# A nanobody against a HicA family toxin

The starting design is a nanobody that lies across a helix and the neighbouring strands of its target, a bacterial HicA family toxin from a type II toxin-antitoxin system. All structures here are model-generated, and their binding effects are computed rather than measured.

Target: MSKGLPALRARELVRILEKAGFVAWRQKGSHLTMYRASDRRALTVPVHFRKTIPKGTLHAIIKQAGFTSEQFAELMED

Starting nanobody: QVQLQESGGGLVQAGGSLRLSCAASGNDVSTYSNGWYRQAPGKEREFVAAITRAGIPQYADSVKGRFTISRDNAKNTVYLQMNSLKPEDTAVYYCASSSFEYWGQGTQVTVSS

Predicted starting complex, target first:
Amino acid sequence: MSKGLPALRARELVRILEKAGFVAWRQKGSHLTMYRASDRRALTVPVHFRKTIPKGTLHAIIKQAGFTSEQFAELMED
Amino acid sequence: QVQLQESGGGLVQAGGSLRLSCAASGNDVSTYSNGWYRQAPGKEREFVAAITRAGIPQYADSVKGRFTISRDNAKNTVYLQMNSLKPEDTAVYYCASSSFEYWGQGTQVTVSS
Repeated sequence: MSKGLPALRARELVRILEKAGFVAWRQKGSHLTMYRASDRRALTVPVHFRKTIPKGTLHAIIKQAGFTSEQFAELMED
Repeated sequence: QVQLQESGGGLVQAGGSLRLSCAASGNDVSTYSNGWYRQAPGKEREFVAAITRAGIPQYADSVKGRFTISRDNAKNTVYLQMNSLKPEDTAVYYCASSSFEYWGQGTQVTVSS
């Protein structure tokens, strides 16, 4: 039985992505590009750091980052 | 709150070296990724180097082999060793933490030919 995505703020998602090896590359307006050199993967996060990220956007970012649901859950536990 | 203070900028001849420091307060540099970014007059701010929470460095292609990022957790400081400097490295250098949530004030690096 799968669980629904949690409500996360941008700050929390950025912290999770940093644990997975992403670093900030650039920002244009409210969009932060993060990059992970190990697999050359780039993704974009909306950076209203105190606002909750819409669940559809969160799902898309998780998919772009290449996480399984289990990997994402483990990264959140810290 | 996290505060970042850059130092070590200055004027140097081409081919020379400088070491930039980014001293952090308010939290532990090991809990964030940290990076160096630079902005020359009339240009967009660009990525230079970053060090992940795990301590793995990443570099822009334009500085690979010349610059080295490192972290000293005991001093709560991130460093950028810049060797073989070129006039095109002239810029204000900023350190940033938490994927741009926290920024230093910047330090000027000027490389003369």

Numbering is sequential along each chain, not by an antibody scheme. On the helix side, binder Ser33 and Ser99 hydrogen-bond to target Glu18, binder Glu101 forms a salt bridge with target Arg11, and binder Arg53 rests against target Lys19.

On the strand side, binder Phe100 lies against target Ala24, Arg26, Gln27 and Leu32. The binder's framework residues Tyr37 and Phe47 meet target Ala24 and Trp25, while its CDR2 covers target Gly21, Val23 and Ala37.

Each mutant is made from, and compared with, the baseline: the best design so far.

## CDR2 and CDR3 across the helix and strands

Q: Could Gln58→Glu/Ser99→Asp/Phe100→Leu boost the binder's affinity?

A: No, predicted binding falls sharply. The mutant cannot be placed reliably. Asp99 may repel target Glu18, which serine hydrogen-bonded, and Leu100 gives up an aromatic ring, but no single mutation can be blamed.

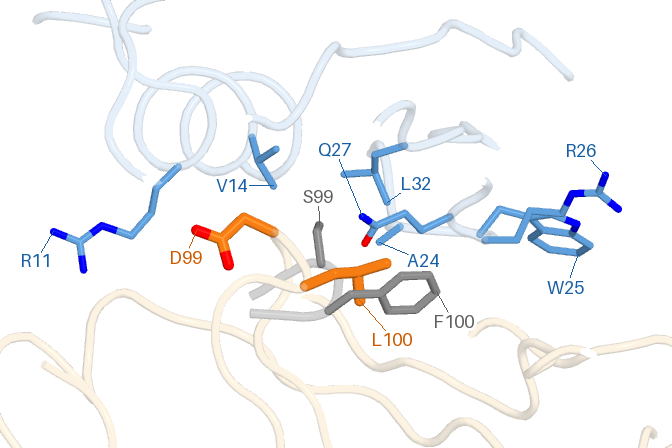
Phe100→Leu and Ser99→Asp near target Arg11, Trp25 and Leu32, with old side chains gray, new ones orange and target residues blue. Here and below, any dashes link polar atoms that lie close in one sampled model; the discussion ignores those that don't recur across predictions.

Q: Does Ser99→Arg give the target a stronger partner?

A: No, a much weaker one is predicted. No dependable pose emerges. Although arginine complements target Glu18 in charge, it may be too large for serine's place.

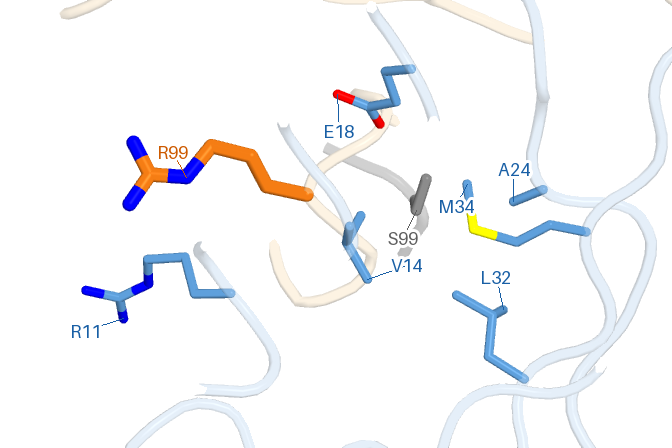
Ser99→Arg, laid onto the earlier pose, near target Val14, Glu18 and Leu32.

Q: Would Arg53→Lys, in CDR2, be worth keeping?

A: No, computed binding declines steeply. Arginine leaned on target Lys19, and the lysine mutant's placement is uncertain. The contacts do not explain so large an effect from a conservative swap.

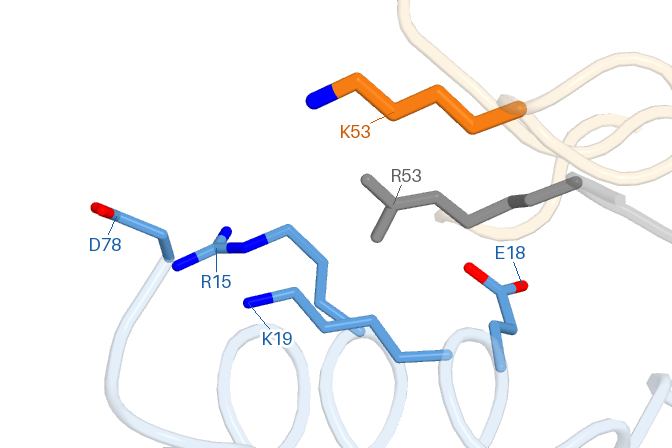
Arg53→Lys near target Arg15, Glu18 and Lys19.

Q: Would Phe100→Val leave the nanobody binding any differently?

A: Yes, far more weakly in the prediction. The model finds no convincing arrangement. Valine is probably too short to span target Ala24, Arg26, Gln27 and Leu32 as the ring does.

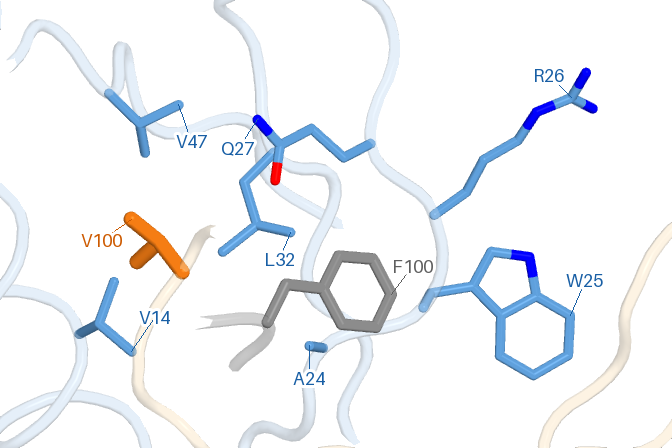
Phe100→Val near target Ala24, Arg26, Gln27 and Leu32.

Q: Could Glu101→Phe raise affinity?

A: No, it is expected to reduce binding. The pose becomes uncertain, and phenylalanine cannot reproduce the salt bridge to target Arg11. The starting design remains the baseline.

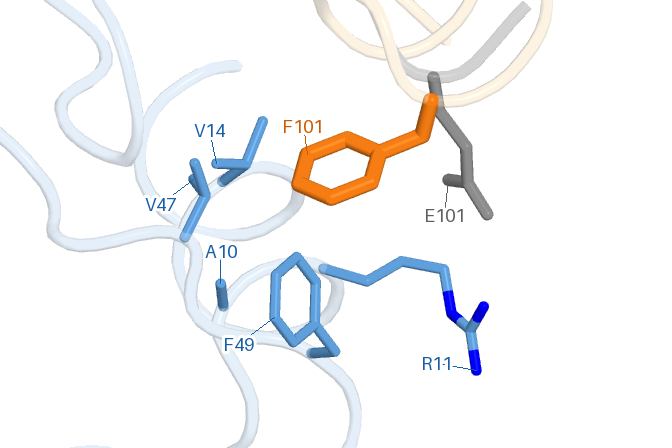
Glu101→Phe near target Arg11, Val14 and Phe49.

## The helix edge and the strand face

Q: Is the target offered a stronger partner by Ser98→His, in CDR3?

A: Yes, a stronger one is predicted, and it becomes the baseline. Serine grazed target Val14 and Glu18, and histidine only brushes Glu18, so the benefit may be indirect. Binder Ser33 gains a backbone hydrogen bond to that glutamate and binder Thr52 meets target Val23, while binder Gln58 loses its hydrogen bond to the target's Ala37 backbone.

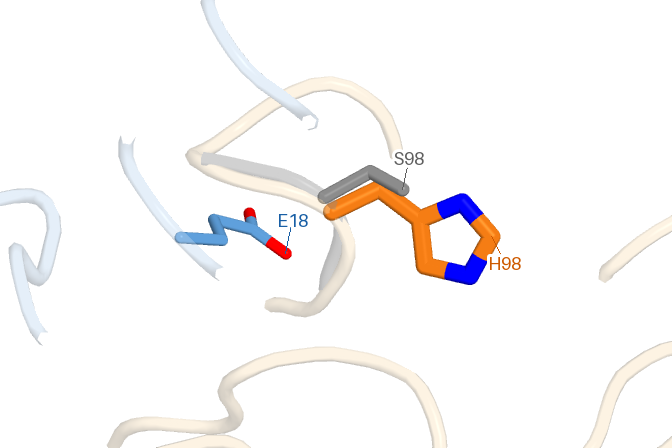
Ser98→His beside target Glu18.

Q: If Gln58→Tyr were adopted, would it help?

A: No, modelled binding drops greatly. Glutamine sat against the target's loop residue Ala37, whereas the mutant has no trustworthy pose. A rigid ring may fit poorly here.

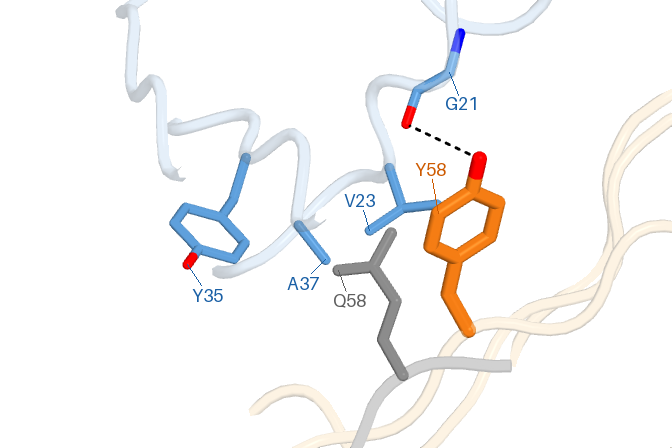
Gln58→Tyr near target Val23, Tyr35 and Ala37.

Q: Does Phe100→Trp change how well the nanobody binds?

A: Yes, it is predicted to bind much more weakly. The baseline's phenylalanine also touches target Trp25. With the larger indole, the complex cannot be modelled confidently, suggesting limited room.

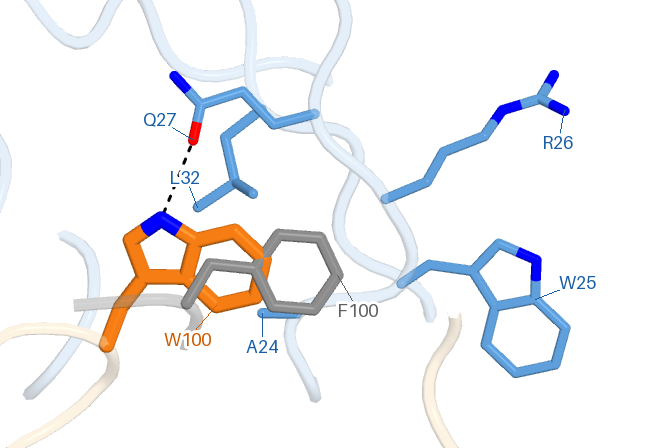
Phe100→Trp near target Trp25, Arg26 and Leu32.

Q: Could Phe100→Tyr strengthen binding?

A: No, a large loss is predicted. Adding just a hydroxyl leaves the pose unresolved. That group may crowd the target's strands or be buried without a hydrogen-bonding partner.

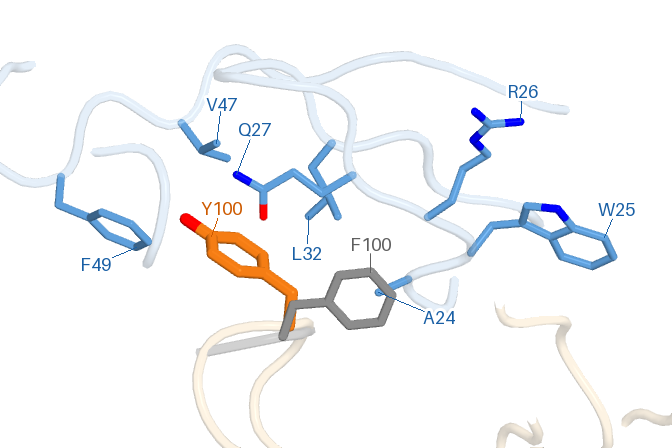
Phe100→Tyr near target Trp25, Gln27 and Leu32.

Q: Does Gln58→Trp make a stronger partner?

A: No, a far weaker one by prediction. As with tyrosine, no reliable placement results, hinting that bulk is unwelcome beside target Ala37.

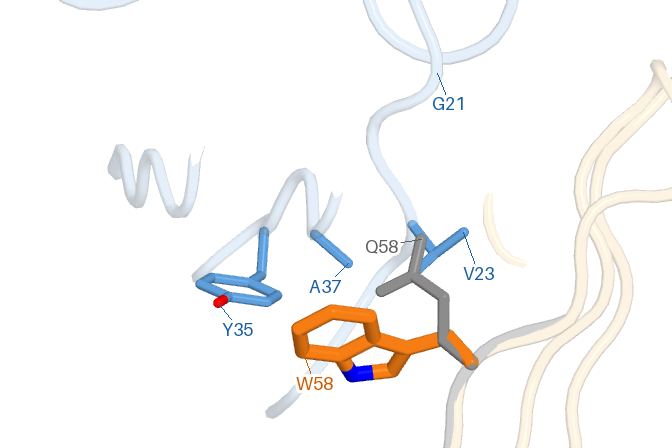
Gln58→Trp, laid onto the earlier pose, near target Val23, Tyr35 and Ala37.

## Around the target's Arg15 and Glu18

Q: Would Arg53→Ile be worth adopting?

A: Yes, predicted binding improves, and it joins the baseline. Arginine sat close to the like-charged target Arg15. Isoleucine plausibly relieves that repulsion while nestling against target Glu18 and Lys19, whose side chains have nonpolar stems. The backbone of binder Thr31 also gains a hydrogen bond to target Arg15.

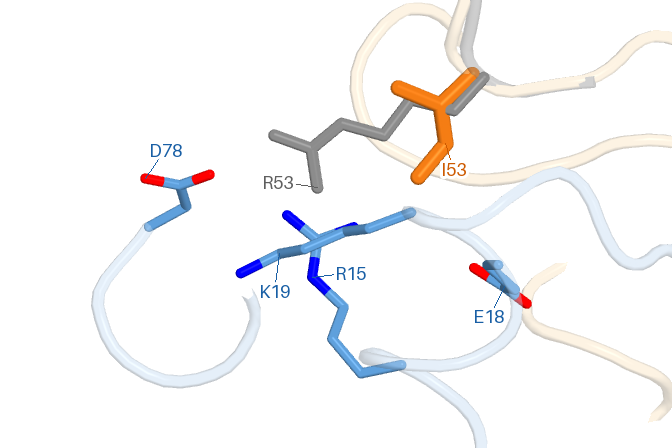
Arg53→Ile near target Arg15, Glu18 and Lys19.

Q: Would Thr31→Gln/Ala50→Leu/Ser99→Trp alter binding?

A: Yes, it is computed to be far weaker. The original residues contacted target Arg15, Val23 and Glu18, respectively, and the mutant finds no settled position. Crowding is plausible, since every side chain grows, but their effects cannot be separated.

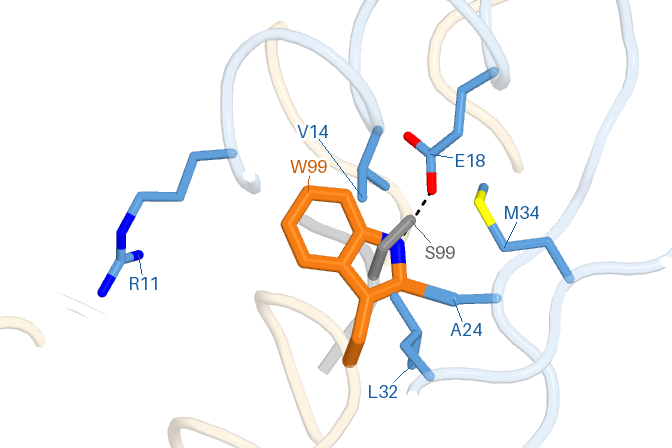
Ser99→Trp near target Val14, Glu18 and Leu32.

Q: Could Tyr32→Arg, in CDR1, boost affinity?

A: Yes, it is predicted to, and the baseline takes it on. Like tyrosine, arginine lies against target Arg15, but it adds a salt bridge to target Glu18. That apparently outweighs the nearby like charge and the loss of hydrogen bonds from binder Thr31 and Ser33.

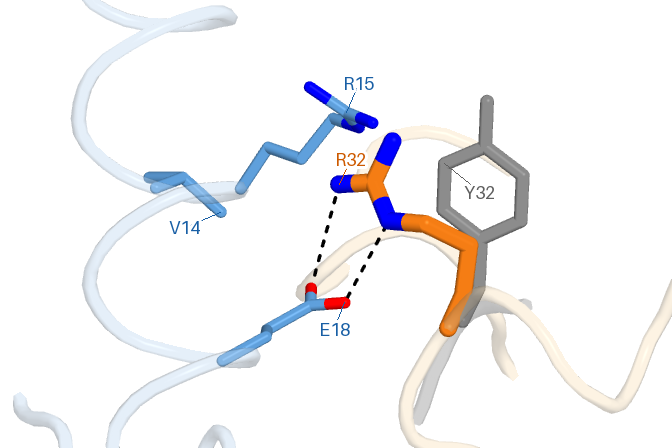
Tyr32→Arg near target Val14, Arg15 and Glu18.

Q: Does Thr52→Gln/Gln58→Asn/Ser99→Gly give the target a stronger partner?

A: Yes, a stronger one is expected, and all three mutations carry forward. Gln52 rests on target Gly21, which threonine by now only skimmed. Asn58 touches target Val23, where glutamine met target Tyr35 and Ala37. Gly99 loses serine's side-chain hydrogen bond to target Glu18 but keeps the backbone one. The credit belongs to the set.

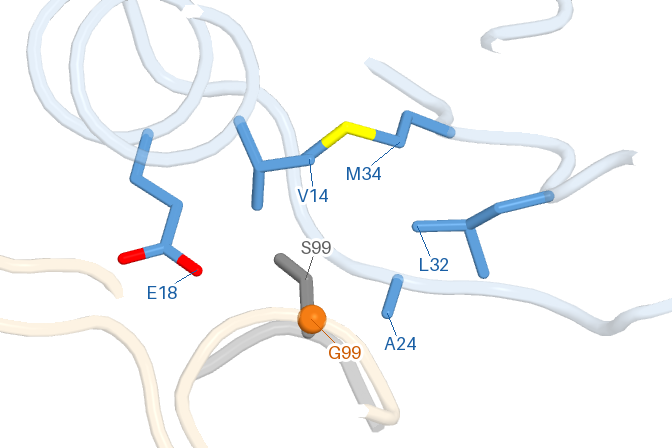
Ser99→Gly near target Val14, Glu18 and Ala24.

Q: Is Arg32→Lys worth keeping?

A: No, predicted binding declines markedly. Lysine scarcely reaches target Glu18, losing the salt bridge and the contact with target Arg15, and binder Asn58 leaves target Val23. New hydrogen bonds, from binder Ser33 to target Glu18 and binder His98 to the target's Arg11 backbone, do not seem to compensate. Arginine's reach and flat guanidinium group probably matter beyond its charge.

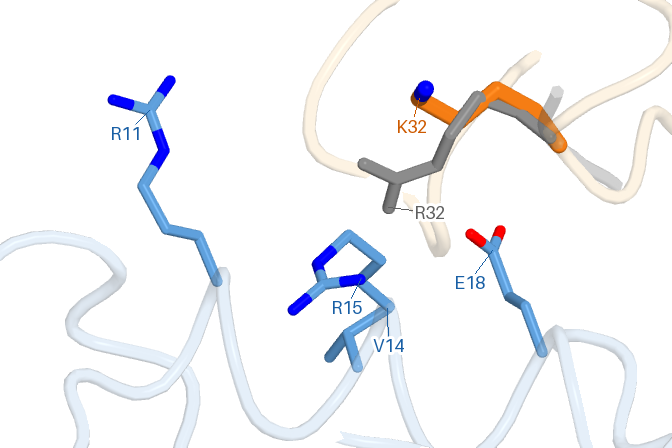
Arg32→Lys near target Arg15 and Glu18.

## CDR3, CDR1 and the helix-strand junction

Q: Would His98→Tyr/Gly99→Lys/Glu101→Trp leave binding any different?

A: Yes, much weaker in the model. No credible pose is found. The set enlarges side chains near target Val14, Glu18 and Phe49 and removes the acid that paired with target Arg11; any of these changes could contribute.

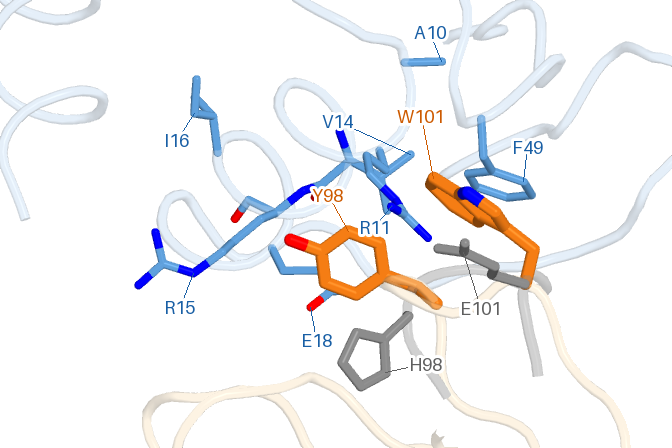
Glu101→Trp and His98→Tyr, laid onto the earlier pose, near target Arg11, Val14 and Phe49.

Q: Could Ser33→His tighten binding?

A: No, it is predicted to weaken it. Histidine keeps serine's contacts with target Glu18, reaches target Val23 and Ala24, and hydrogen-bonds to the latter's backbone. Binder Asn58, however, loses touch with target Val23. The contacts do not clearly explain the decline, and extra ones need not mean a better fit.

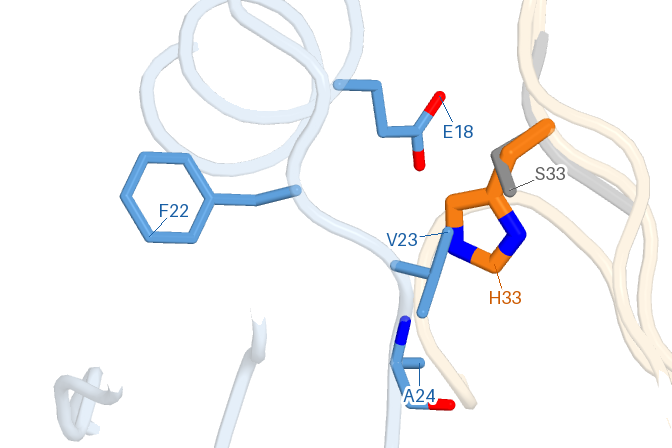
Ser33→His near target Glu18, Val23 and Ala24.

Q: Does Phe100→Ile yield a stronger partner?

A: No, a far weaker one is computed. Isoleucine retains target Gln27 and Leu32 but loses Ala24, Trp25 and Arg26. Hydrophobicity alone seems unable to replace the ring's broad face.

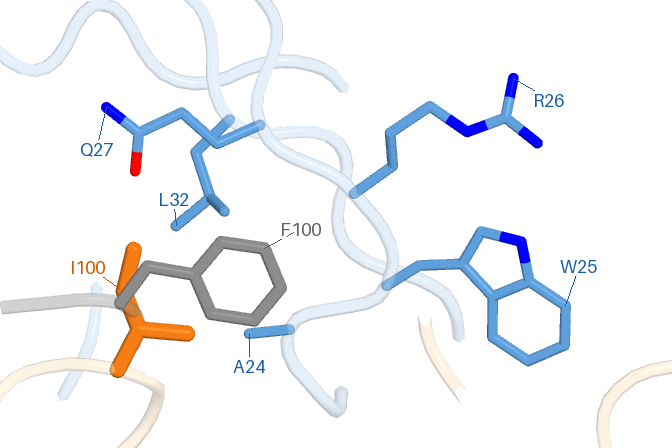
Phe100→Ile near target Ala24, Trp25, Arg26, Gln27 and Leu32.

Q: Would Arg32→Leu/Ile53→Val/Phe100→Ile be worth adopting?

A: No, predicted binding falls steeply. The mutant's placement is unreliable. Leu32 cannot form a salt bridge with target Glu18, and Val53 offers less surface to target Lys19. Ile100 was already costly alone, so the others' share is unknown.

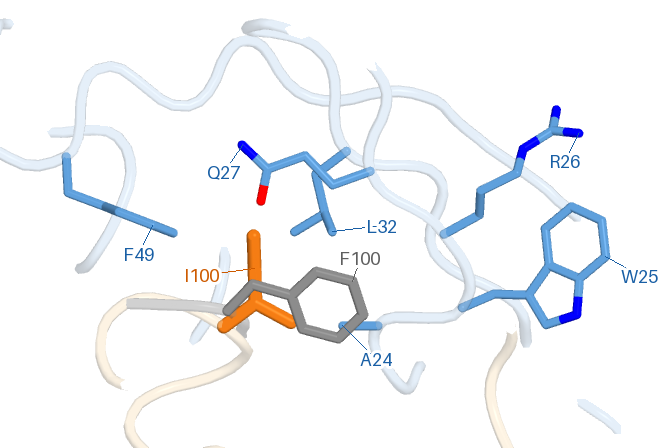
Phe100→Ile near target Trp25, Leu32 and Phe49.

## What the target asks of a binder

The best design carries Tyr32→Arg/Thr52→Gln/Arg53→Ile/Gln58→Asn/Ser98→His/Ser99→Gly. It is predicted to bind far better than the start, with a confidently modelled interface.

Final nanobody: QVQLQESGGGLVQAGGSLRLSCAASGNDVSTRSNGWYRQAPGKEREFVAAIQIAGIPNYADSVKGRFTISRDNAKNTVYLQMNSLKPEDTAVYYCASHGFEYWGQGTQVTVSS

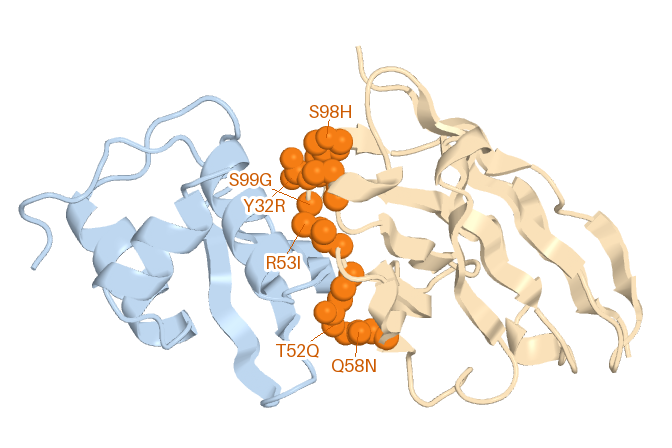
The final complex, with the target pale blue, the binder pale orange and side chains that differ from the start as orange spheres.

Along the helix, the predictions favor surrounding target Glu18 with a salt bridge from binder Arg32 and backbone hydrogen bonds from small residues at binder positions 33 and 99. They prefer uncharged isoleucine at 53 beside target Lys19, glutamate at 101 opposite target Arg11, and histidine over serine at 98.

On the strands, they favor phenylalanine at binder position 100 over every replacement tried. Binder Tyr37 and Phe47 support this face but were never varied. Gln52 and Asn58 suit the binder's CDR2, though they were only tested together with Gly99.

The predictions argue against large rings at binder position 58, bulky or charged side chains at 99, histidine at 33, and lysine as a stand-in for arginine at 32 or 53.